Redesigning a nanobody against a DUF982 domain

The target is a DUF982 domain-containing protein from Brucellaceae, a small, largely helical domain, and the binder is a nanobody. The site poses a mixed chemical problem. Nonpolar side chains lie along the target's helices, but lysines, arginines and acidic residues sit among them, with flexible loops at the edges. A binder has to cover the greasy surface with side chains that lose little by leaving water, and it has to meet the charges with suitable partners. Everything here is computed, not measured: a structure prediction model supplies the complexes, and each mutation's effect comes from comparing its interface scores. Whether any of these nanobodies really binds is unknown.

Target sequence: MPFRGNKYQGTYAPEDLRVLQVAYNRCCAVLDRCPTTHEDKEILARAIIRTYVSGAHDPDKIAEIVAKLELARV
Starting nanobody: QVQLQESGGGLVQAGGSLRLSCAASGTIYSIEMEGWYRQAPGKERELVAGILGDGGTGYADSVKGRFTISRDNAKNTVYLQMNSLKPEDTAVYYCAVLMIESGEPVTYVFYWGQGTQVTVSS

Modelled complex:
Amino acid sequence: MPFRGNKYQGTYAPEDLRVLQVAYNRCCAVLDRCPTTHEDKEILARAIIRTYVSGAHDPDKIAEIVAKLELARV
Amino acid sequence: QVQLQESGGGLVQAGGSLRLSCAASGTIYSIEMEGWYRQAPGKERELVAGILGDGGTGYADSVKGRFTISRDNAKNTVYLQMNSLKPEDTAVYYCAVLMIESGEPVTYVFYWGQGTQVTVSS
């Protein structure tokens, strides 16, 4: 699982790691890939991060965007 | 281990400006994203602005055109320039860094600062 840890200097657990982790897992399910063992974990995780930064904070929307991009790769 | 230190928060009147700084120190491996988050009372923490390792940036719709994120690589410091501030921008602002965990390829860890208060009076 690429989004597994948090190192805190603040007082709260970040919802954002959960959002990224859910989006990654959902995207893996759409692509029929194992989230812990497939070879493209880094590529997928980076696409998740880029989509998240670009504006989509809903994990379902992030997963949909990234899965469509991954399926459309040339 | 990375330590993040925020500065630049404070009290400002609506329409004013503030510049937040986030200095990173310690063992910096590979930064995938640096971001500014905010949390207002009773609300969830939200990403306000992010900058990717390759320099790409993104903003929440509520701050586009008013906030600018930038990075000074020589100082390992990320800035958030906040212009045209509104009372709804009042929140604790947190710096965060998403990077590869040492010795764990393809494993990303968030590092968080302790936050700096921004208060915008009407």
């Amino acid at each position: 699982m690429p989004f597994r840890g948090n190192k805190y200097q603040g007082t709260y657990a970040p919802e954002d790691l959960r959002v990224l982790q859910v989006a990654y897992n959902r995207c893996c399910a759409v692509l029929d890939r194992c989230p812990t063992t497939h070879e493209d974990k880094e590529i997928l995780a980076r696409a998740i991060i880029r989509t998240y930064v670009s504006g989509a904070h809903d994990p379902d929307k992030i997963a949909e965007i990234v899965a469509k991009l991954e399926l459309a790769r040339v | 281990q990375v330590q993040l230190q925020e500065s630049g928060g404070g009290l400002v009147q609506a329409g004013g400006s503030l510049r937040l700084s986030c200095a990173a120190s310690g063992t910096i491996y590979s930064i995938e994203m640096e971001g500014w988050y905010r949390q207002a009372p009773g609300k969830e923490r939200e990403l306000v602005a992010g900058i990717l390792g390759d320099g790409g940036t993104g903003y929440a719709d509520s701050v586009k055109g008013r906030f600018t994120i930038s990075r000074d690589n020589a100082k390992n410091t990320v800035y958030l320039q906040m212009n045209s501030l509104k009372p709804e921008d009042t929140a604790v602002y947190y710096c965060a860094v998403l990077m590869i965990e040492s010795g764990e390829p393809v494993t990303y860890v968030f590092y968080w600062g302790q936050g700096t208060q921004v208060t915008v009076s009407s």

Residues are numbered sequentially along each chain, so nanobody positions do not follow an antibody numbering scheme. In the starting complex, the long CDR3 does much of the work. Its L98 and Y108 reach the target's I49, F110 lies against L17 and L20, and E104 pairs with R4. From CDR1 and CDR2, E32 and D54 form salt bridges with the target's R46 and R50. This nanobody is the first parent.

The first variant combines two mutations, G50V in CDR2 and Y108I in CDR3. G50 only grazes the target's V53, while Y108 packs against P2, F3, A45 and I49 and pairs backbone to backbone with P2. Relative to the parent, the double mutation seems to disfavor complex formation with the target, so the parent stays. The model finds no placement it trusts for either new side chain. Losing the aromatic ring at 108 may matter, but the two changes were made together and neither can be blamed alone.

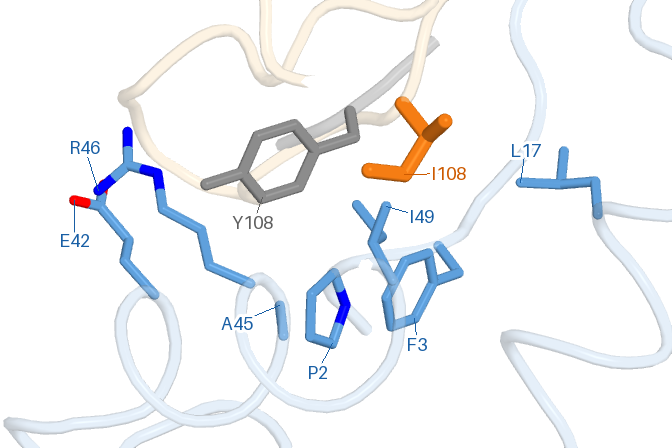
Close-up of Y108I, with the old side chain in gray, the new one in orange and the target's P2, F3, L17, E42, A45, R46 and I49 in blue. In every panel, a dashed line is a polar contact in that particular model; a bond that most other predictions lack is treated as absent in the text.

The next variant is L98K, also in CDR3. L98 rests against the target's I49, one nonpolar side chain on another. For binding to the target, L98K is predicted to be harmful, and the parent is kept. K98 has no reliably predicted contacts. A likely reason is that a charged lysine is a poor replacement for leucine beside an isoleucine.

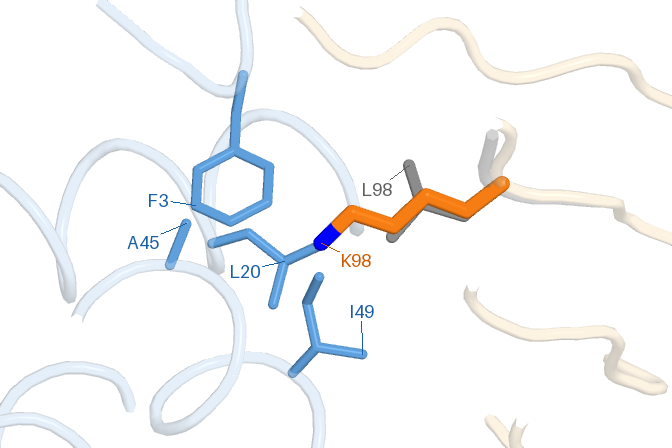
Close-up of L98K, laid onto the earlier design's pose, with the target's F3, L20, A45 and I49.

E104G removes a charged side chain from CDR3. In the parent, E104 forms a salt bridge with the target's R4. The E104G variant is thought to leave this binder less able to bind the target, and the parent is unchanged. The new interface is not predicted with confidence around G104. Glycine has no side chain to answer the arginine's charge, which probably accounts for at least part of the loss.

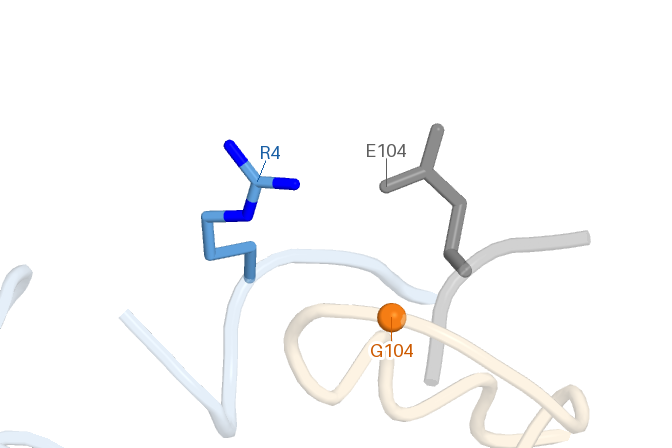
Close-up of E104G, laid onto the earlier design's pose, with the target's R4.

G58M places a long side chain in CDR2, where G58 does no more than brush the target's V53. Seemingly, the variant's affinity for the target is lower than that of the parent, which therefore remains in place. M58 cannot be placed dependably. Methionine is nonpolar and should not object to a valine, so its bulk at a position that held no side chain is the likelier problem.

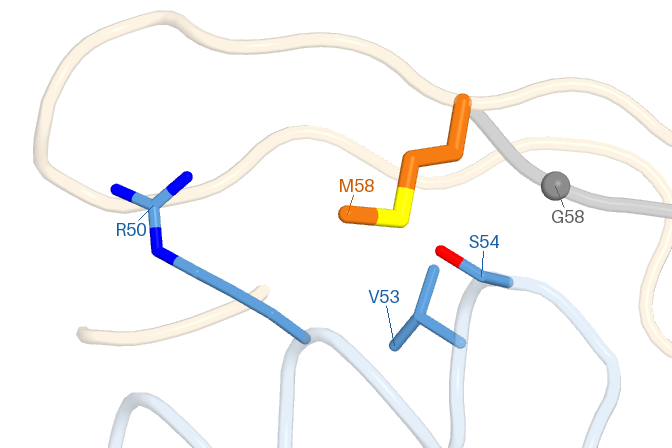
Close-up of G58M, with the target's R50, V53 and S54.

Y108F returns to position 108 and takes away only the tyrosine's hydroxyl. Y108 still has the contacts described above, with P2, F3, A45 and I49. Relative to the parent, Y108F seems to favor complex formation with the target, and it becomes the new parent. The pose shifts, and F108 now packs among L20, Q21, Y24, A45 and I49, with its backbone hydrogen-bonded to Q21. Elsewhere, L98 gains contact with L20 and E32 with I49, while V106 loses E42 and V109 loses N6. Phenylalanine is less polar than tyrosine, which probably suits this largely nonpolar setting better.

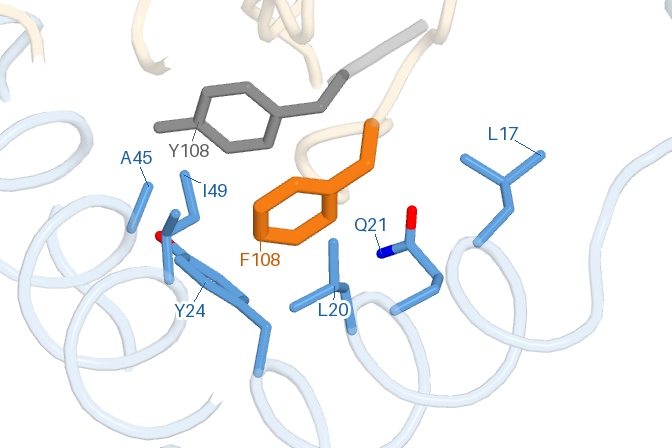
Close-up of Y108F, with the old binder laid onto the new pose and the target's L17, L20, Q21, Y24, A45 and I49.

F108N swaps that new phenylalanine for a small polar side chain. The residue being replaced touches L20, Q21, Y24, A45 and I49. For binding to the target, F108N is predicted to be strongly harmful, and the parent stands. No trustworthy contacts are predicted for N108. Asparagine offers neither the ring nor the nonpolar surface that F108 brings to this part of the target.

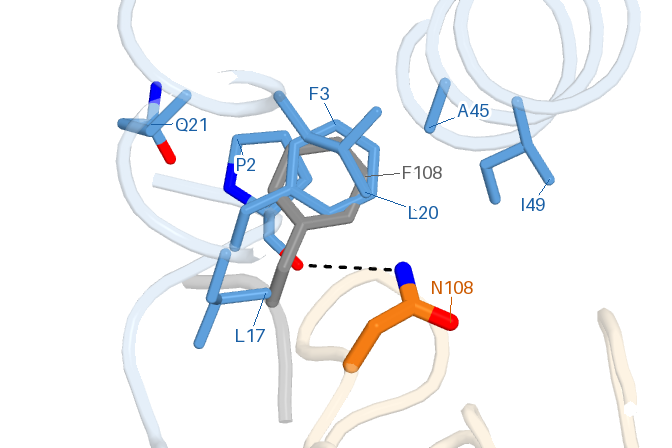
Close-up of F108N, with the target's P2, F3, L17, L20, Q21, A45 and I49.

Y29S changes a CDR1 residue that has no lasting contact with the target. The Y29S variant is thought to leave this binder just as able to bind the target, and the parent is retained. S29 makes no lasting contact either, although the predicted pose moves somewhat. With nothing at stake at this position before or after, a neutral result is unsurprising.

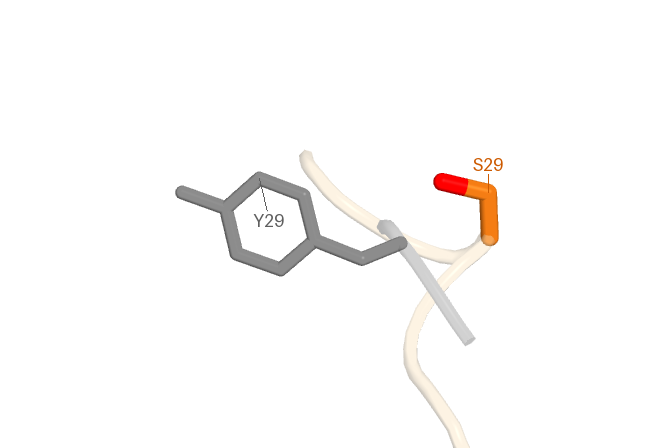
Close-up of Y29S, with the old binder laid onto the new pose and no target residue near enough to be drawn.

I100L exchanges one nonpolar CDR3 side chain for another of the same size. In the parent, I100 packs against the target's E42 and A45. Seemingly, the I100L variant's affinity for the target is lower than that of the parent, which is kept. The contacts of L100 are not predicted with confidence. Polarity and size hardly change, so the different branching of the side chain may be what matters, but the contacts do not settle it.

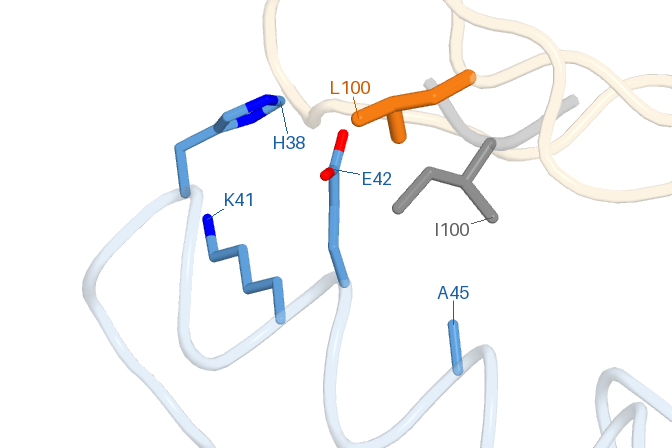
Close-up of I100L, laid onto the earlier design's pose, with the target's H38, K41, E42 and A45.

F108S puts another small polar residue at 108, in place of the phenylalanine that packs among L20, Q21, Y24, A45 and I49. Relative to the parent, F108S seems to disfavor complex formation with the target by a wide margin, and the parent does not change. The model offers no dependable position for S108. As with asparagine, the likely cost is the loss of a large nonpolar side chain.

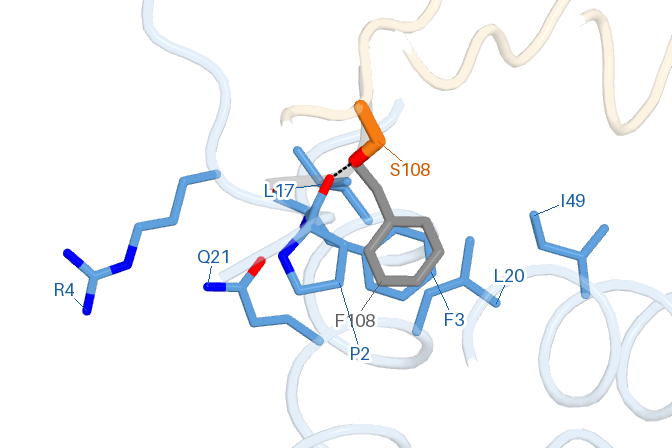
Close-up of F108S, with the target's P2, F3, R4, L17, L20, Q21 and I49.

E104G is now made again, this time in a nanobody that carries F108. In this parent E104 no longer pairs with R4; its salt bridge is with the target's K41. For binding to the target, E104G is predicted to be beneficial here, and it becomes the new parent. G104 keeps hold of K41 through a backbone hydrogen bond. The pose shifts: M33 reaches Y12, and I100 reaches R46 and I49, while Y37 loses its contacts with D16. E32 also moves away from the like-charged E42. The retained link to K41 may be why losing the glutamate is tolerated here and not in the starting pose.

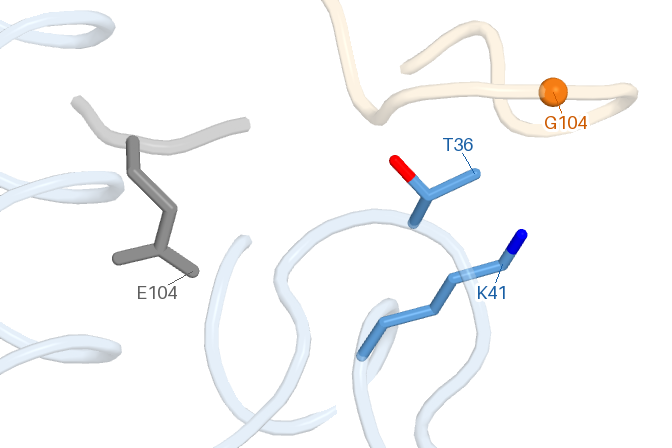
Close-up of E104G, with the old binder laid onto the new pose and the target's T36 and K41.

The next variant pairs T57M in CDR2 with F108T in CDR3. T57 has no steady contact with the target, whereas F108 packs against L20, Q21, Y24, A45, I48 and I49. The double variant is thought to leave this binder far less able to bind the target, and the parent stays as it was. Neither M57 nor T108 is placed with confidence. The result fits the need for a large nonpolar residue at 108, though T57M may contribute.

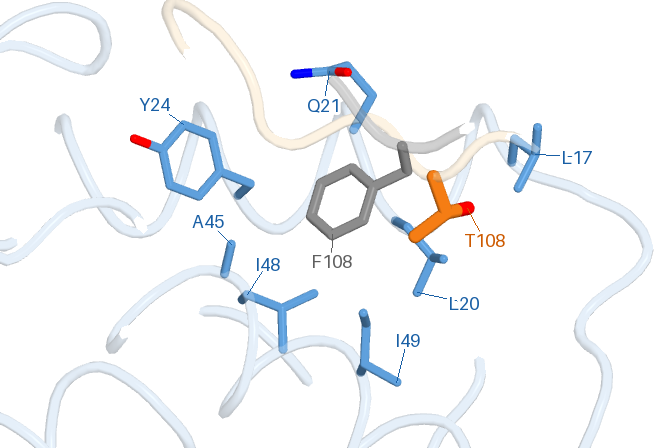
Close-up of F108T, laid onto the earlier design's pose, with the target's L17, L20, Q21, Y24, A45, I48 and I49.

T107I and V109I come together, on either side of F108. T107 just reaches the target's Q21, and V109 just reaches L17. Seemingly, the double variant's affinity for the target is higher than that of the parent, and it takes over as the new parent. The two isoleucines themselves still touch the target only lightly, with I107 adding slight contact with R4. The larger changes lie elsewhere: Y37 and L47 now meet Y52, and L52 meets V53, while M33 loses Y12, I100 loses R46 and P105 loses T36. The benefit may therefore come through the shifted pose, and it cannot be divided between the two mutations.

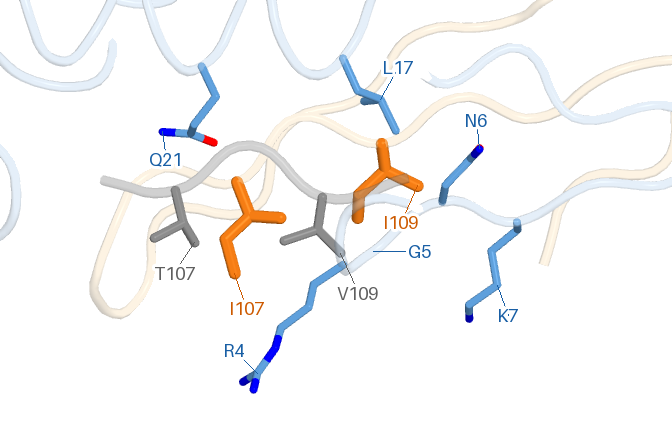
Close-up of V109I and T107I, with the target's R4, G5, N6, K7, L17 and Q21.

G103T and F110W are also made together in CDR3. G103 makes slight contact with the target's K41, while F110 packs against D16, L17 and L20. Relative to the parent, the pair seems to disfavor complex formation with the target, so the parent is kept. T103 does no more at K41 than glycine did, and W110 keeps only L17. Y37 and L47 also lose their contacts with Y52. Tryptophan's greater bulk may fit poorly where phenylalanine sat, but G103T was not tested alone.

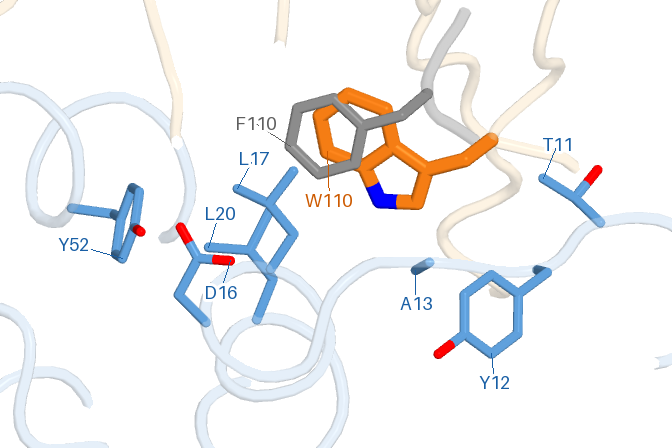
Close-up of F110W, with the target's T11, Y12, A13, D16, L17, L20 and Y52.

E34T replaces an acidic CDR1 residue that has no steady contact with the target. For binding to the target, E34T is predicted to be beneficial, and it becomes the new parent. T34 makes no steady contact either. The interface offers no explanation, so the effect, if real, must be indirect.

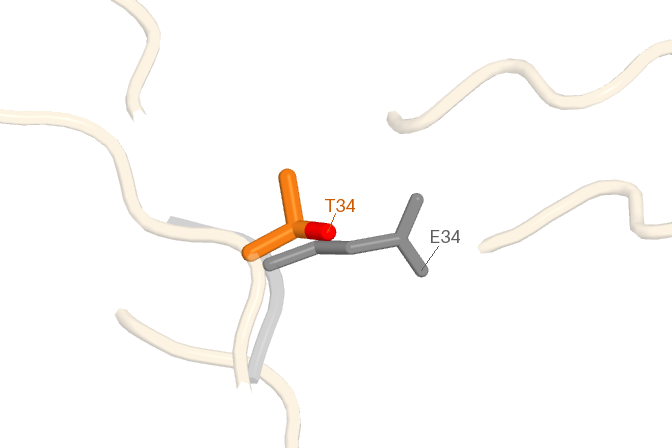
Close-up of E34T, with no target residue near enough to be drawn.

V106I lengthens a nonpolar CDR3 side chain. V106 packs against the target's Y24 and K41, and its backbone hydrogen-bonds to Q21. The V106I variant is thought to leave this binder just as able to bind the target, and the parent remains. I106 keeps all of those contacts and adds E42 and A45. The extra nonpolar contact apparently brings no predicted gain, perhaps because valine already fills the role.

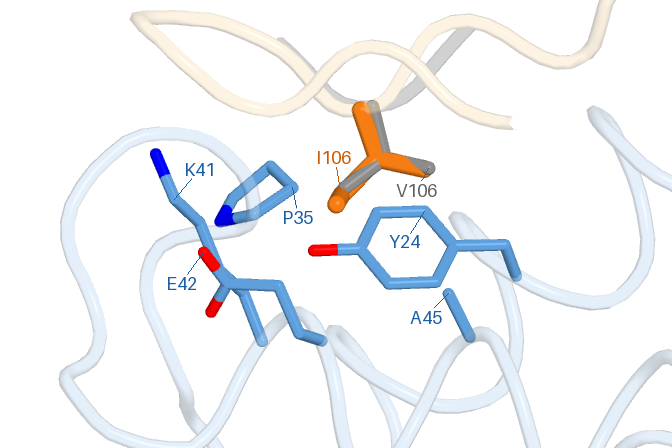
Close-up of V106I, with the target's Y24, P35, K41, E42 and A45.

G58K returns to the CDR2 glycine that lightly touches V53, this time adding a long, charged side chain. Seemingly, the G58K variant's affinity for the target is much lower than that of the parent, which is retained. K58 does pack against V53, and P105 and W112 gain contacts with T36 and Y12. In exchange, Y37 and L47 lose Y52, and F110 loses L20. As with methionine, a bulky side chain here seems to cost more than it brings.

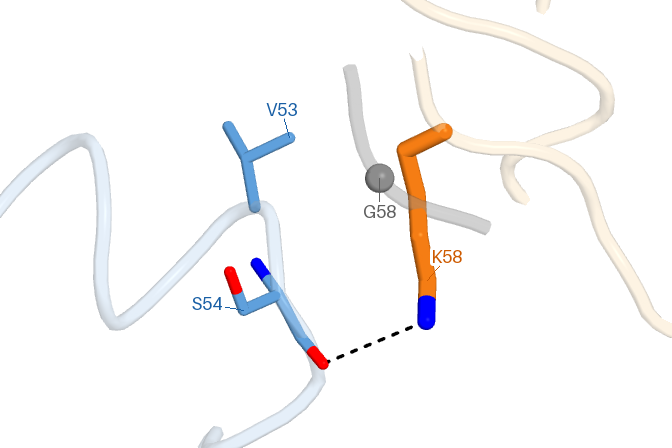
Close-up of G58K, with the target's V53 and S54.

F108L tests whether a nonpolar side chain without a ring is enough at 108, where F108 packs among L20, Q21, Y24, A45 and I49. Relative to the parent, F108L seems to disfavor complex formation with the target strongly, and the parent stays. L108 touches only F3 and L20. The backbone hydrogen bonds from V106 and F108 to Q21 and from S102 to K41 disappear, as does L98's contact with L20. Leucine is nonpolar but not aromatic, which suggests that the ring itself matters.

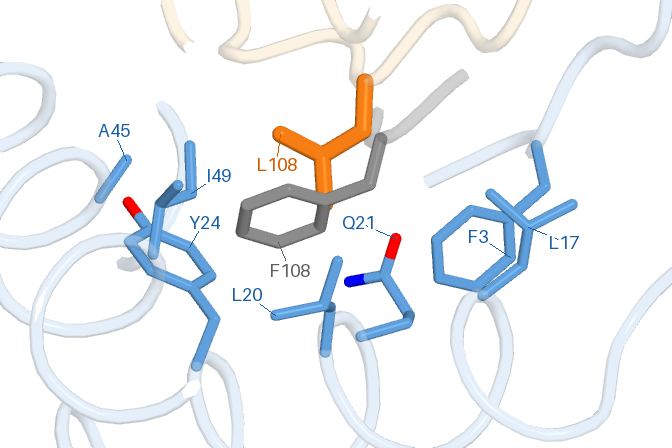
Close-up of F108L, with the target's F3, L17, L20, Q21, Y24, A45 and I49.

The best design overall is therefore the parent that carries Y108F, E104G, T107I, V109I and E34T, and it is predicted to bind far better than the starting nanobody.

Final nanobody: QVQLQESGGGLVQAGGSLRLSCAASGTIYSIEMTGWYRQAPGKERELVAGILGDGGTGYADSVKGRFTISRDNAKNTVYLQMNSLKPEDTAVYYCAVLMIESGGPVIFIFYWGQGTQVTVSS

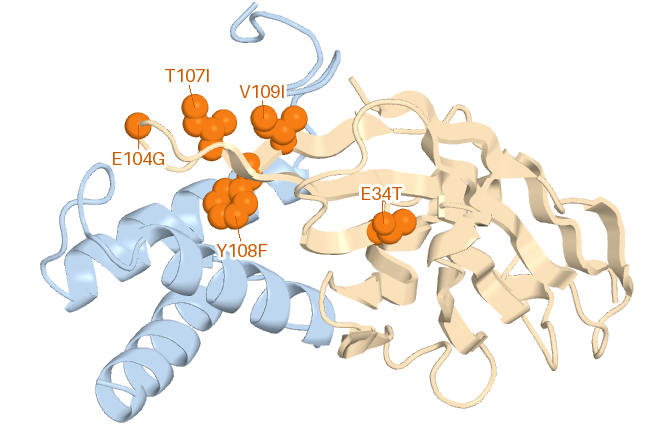
The whole final complex, with the target in pale blue, the binder in pale orange and the side chains that differ from the start as orange spheres.

What this target wants, as far as the predictions go, is an aromatic, nonpolar anchor at 108. They favor phenylalanine there over tyrosine, and strongly over leucine, asparagine or serine; isoleucine and threonine also did poorly, but only alongside other mutations. Around that anchor, position 98 should stay nonpolar, since lysine fails there. Position 100 favors isoleucine over leucine, and 106 accepts valine or isoleucine equally. Phenylalanine at 110 looks worth keeping, though tryptophan was tried only together with G103T.

Position 58 is best left as glycine, because both long side chains tried there do worse. At 104 the answer depends on the pose: glutamate is favored in the starting complex, glycine once F108 is in place. Isoleucines at 107 and 109 are favored as a pair, threonine at 34 is favored without a visible reason, and 29 tolerates change.

In the final complex, acidic binder residues also answer the target's basic ones: E32 pairs with R46, D54 with R50 and E101 with K7. None of these three was mutated, so keeping them is a sensible reading of the predicted structure, not a tested result. Above all, the predictions advise against putting small polar side chains at the center of the nonpolar patch, or bulk where a glycine already fits.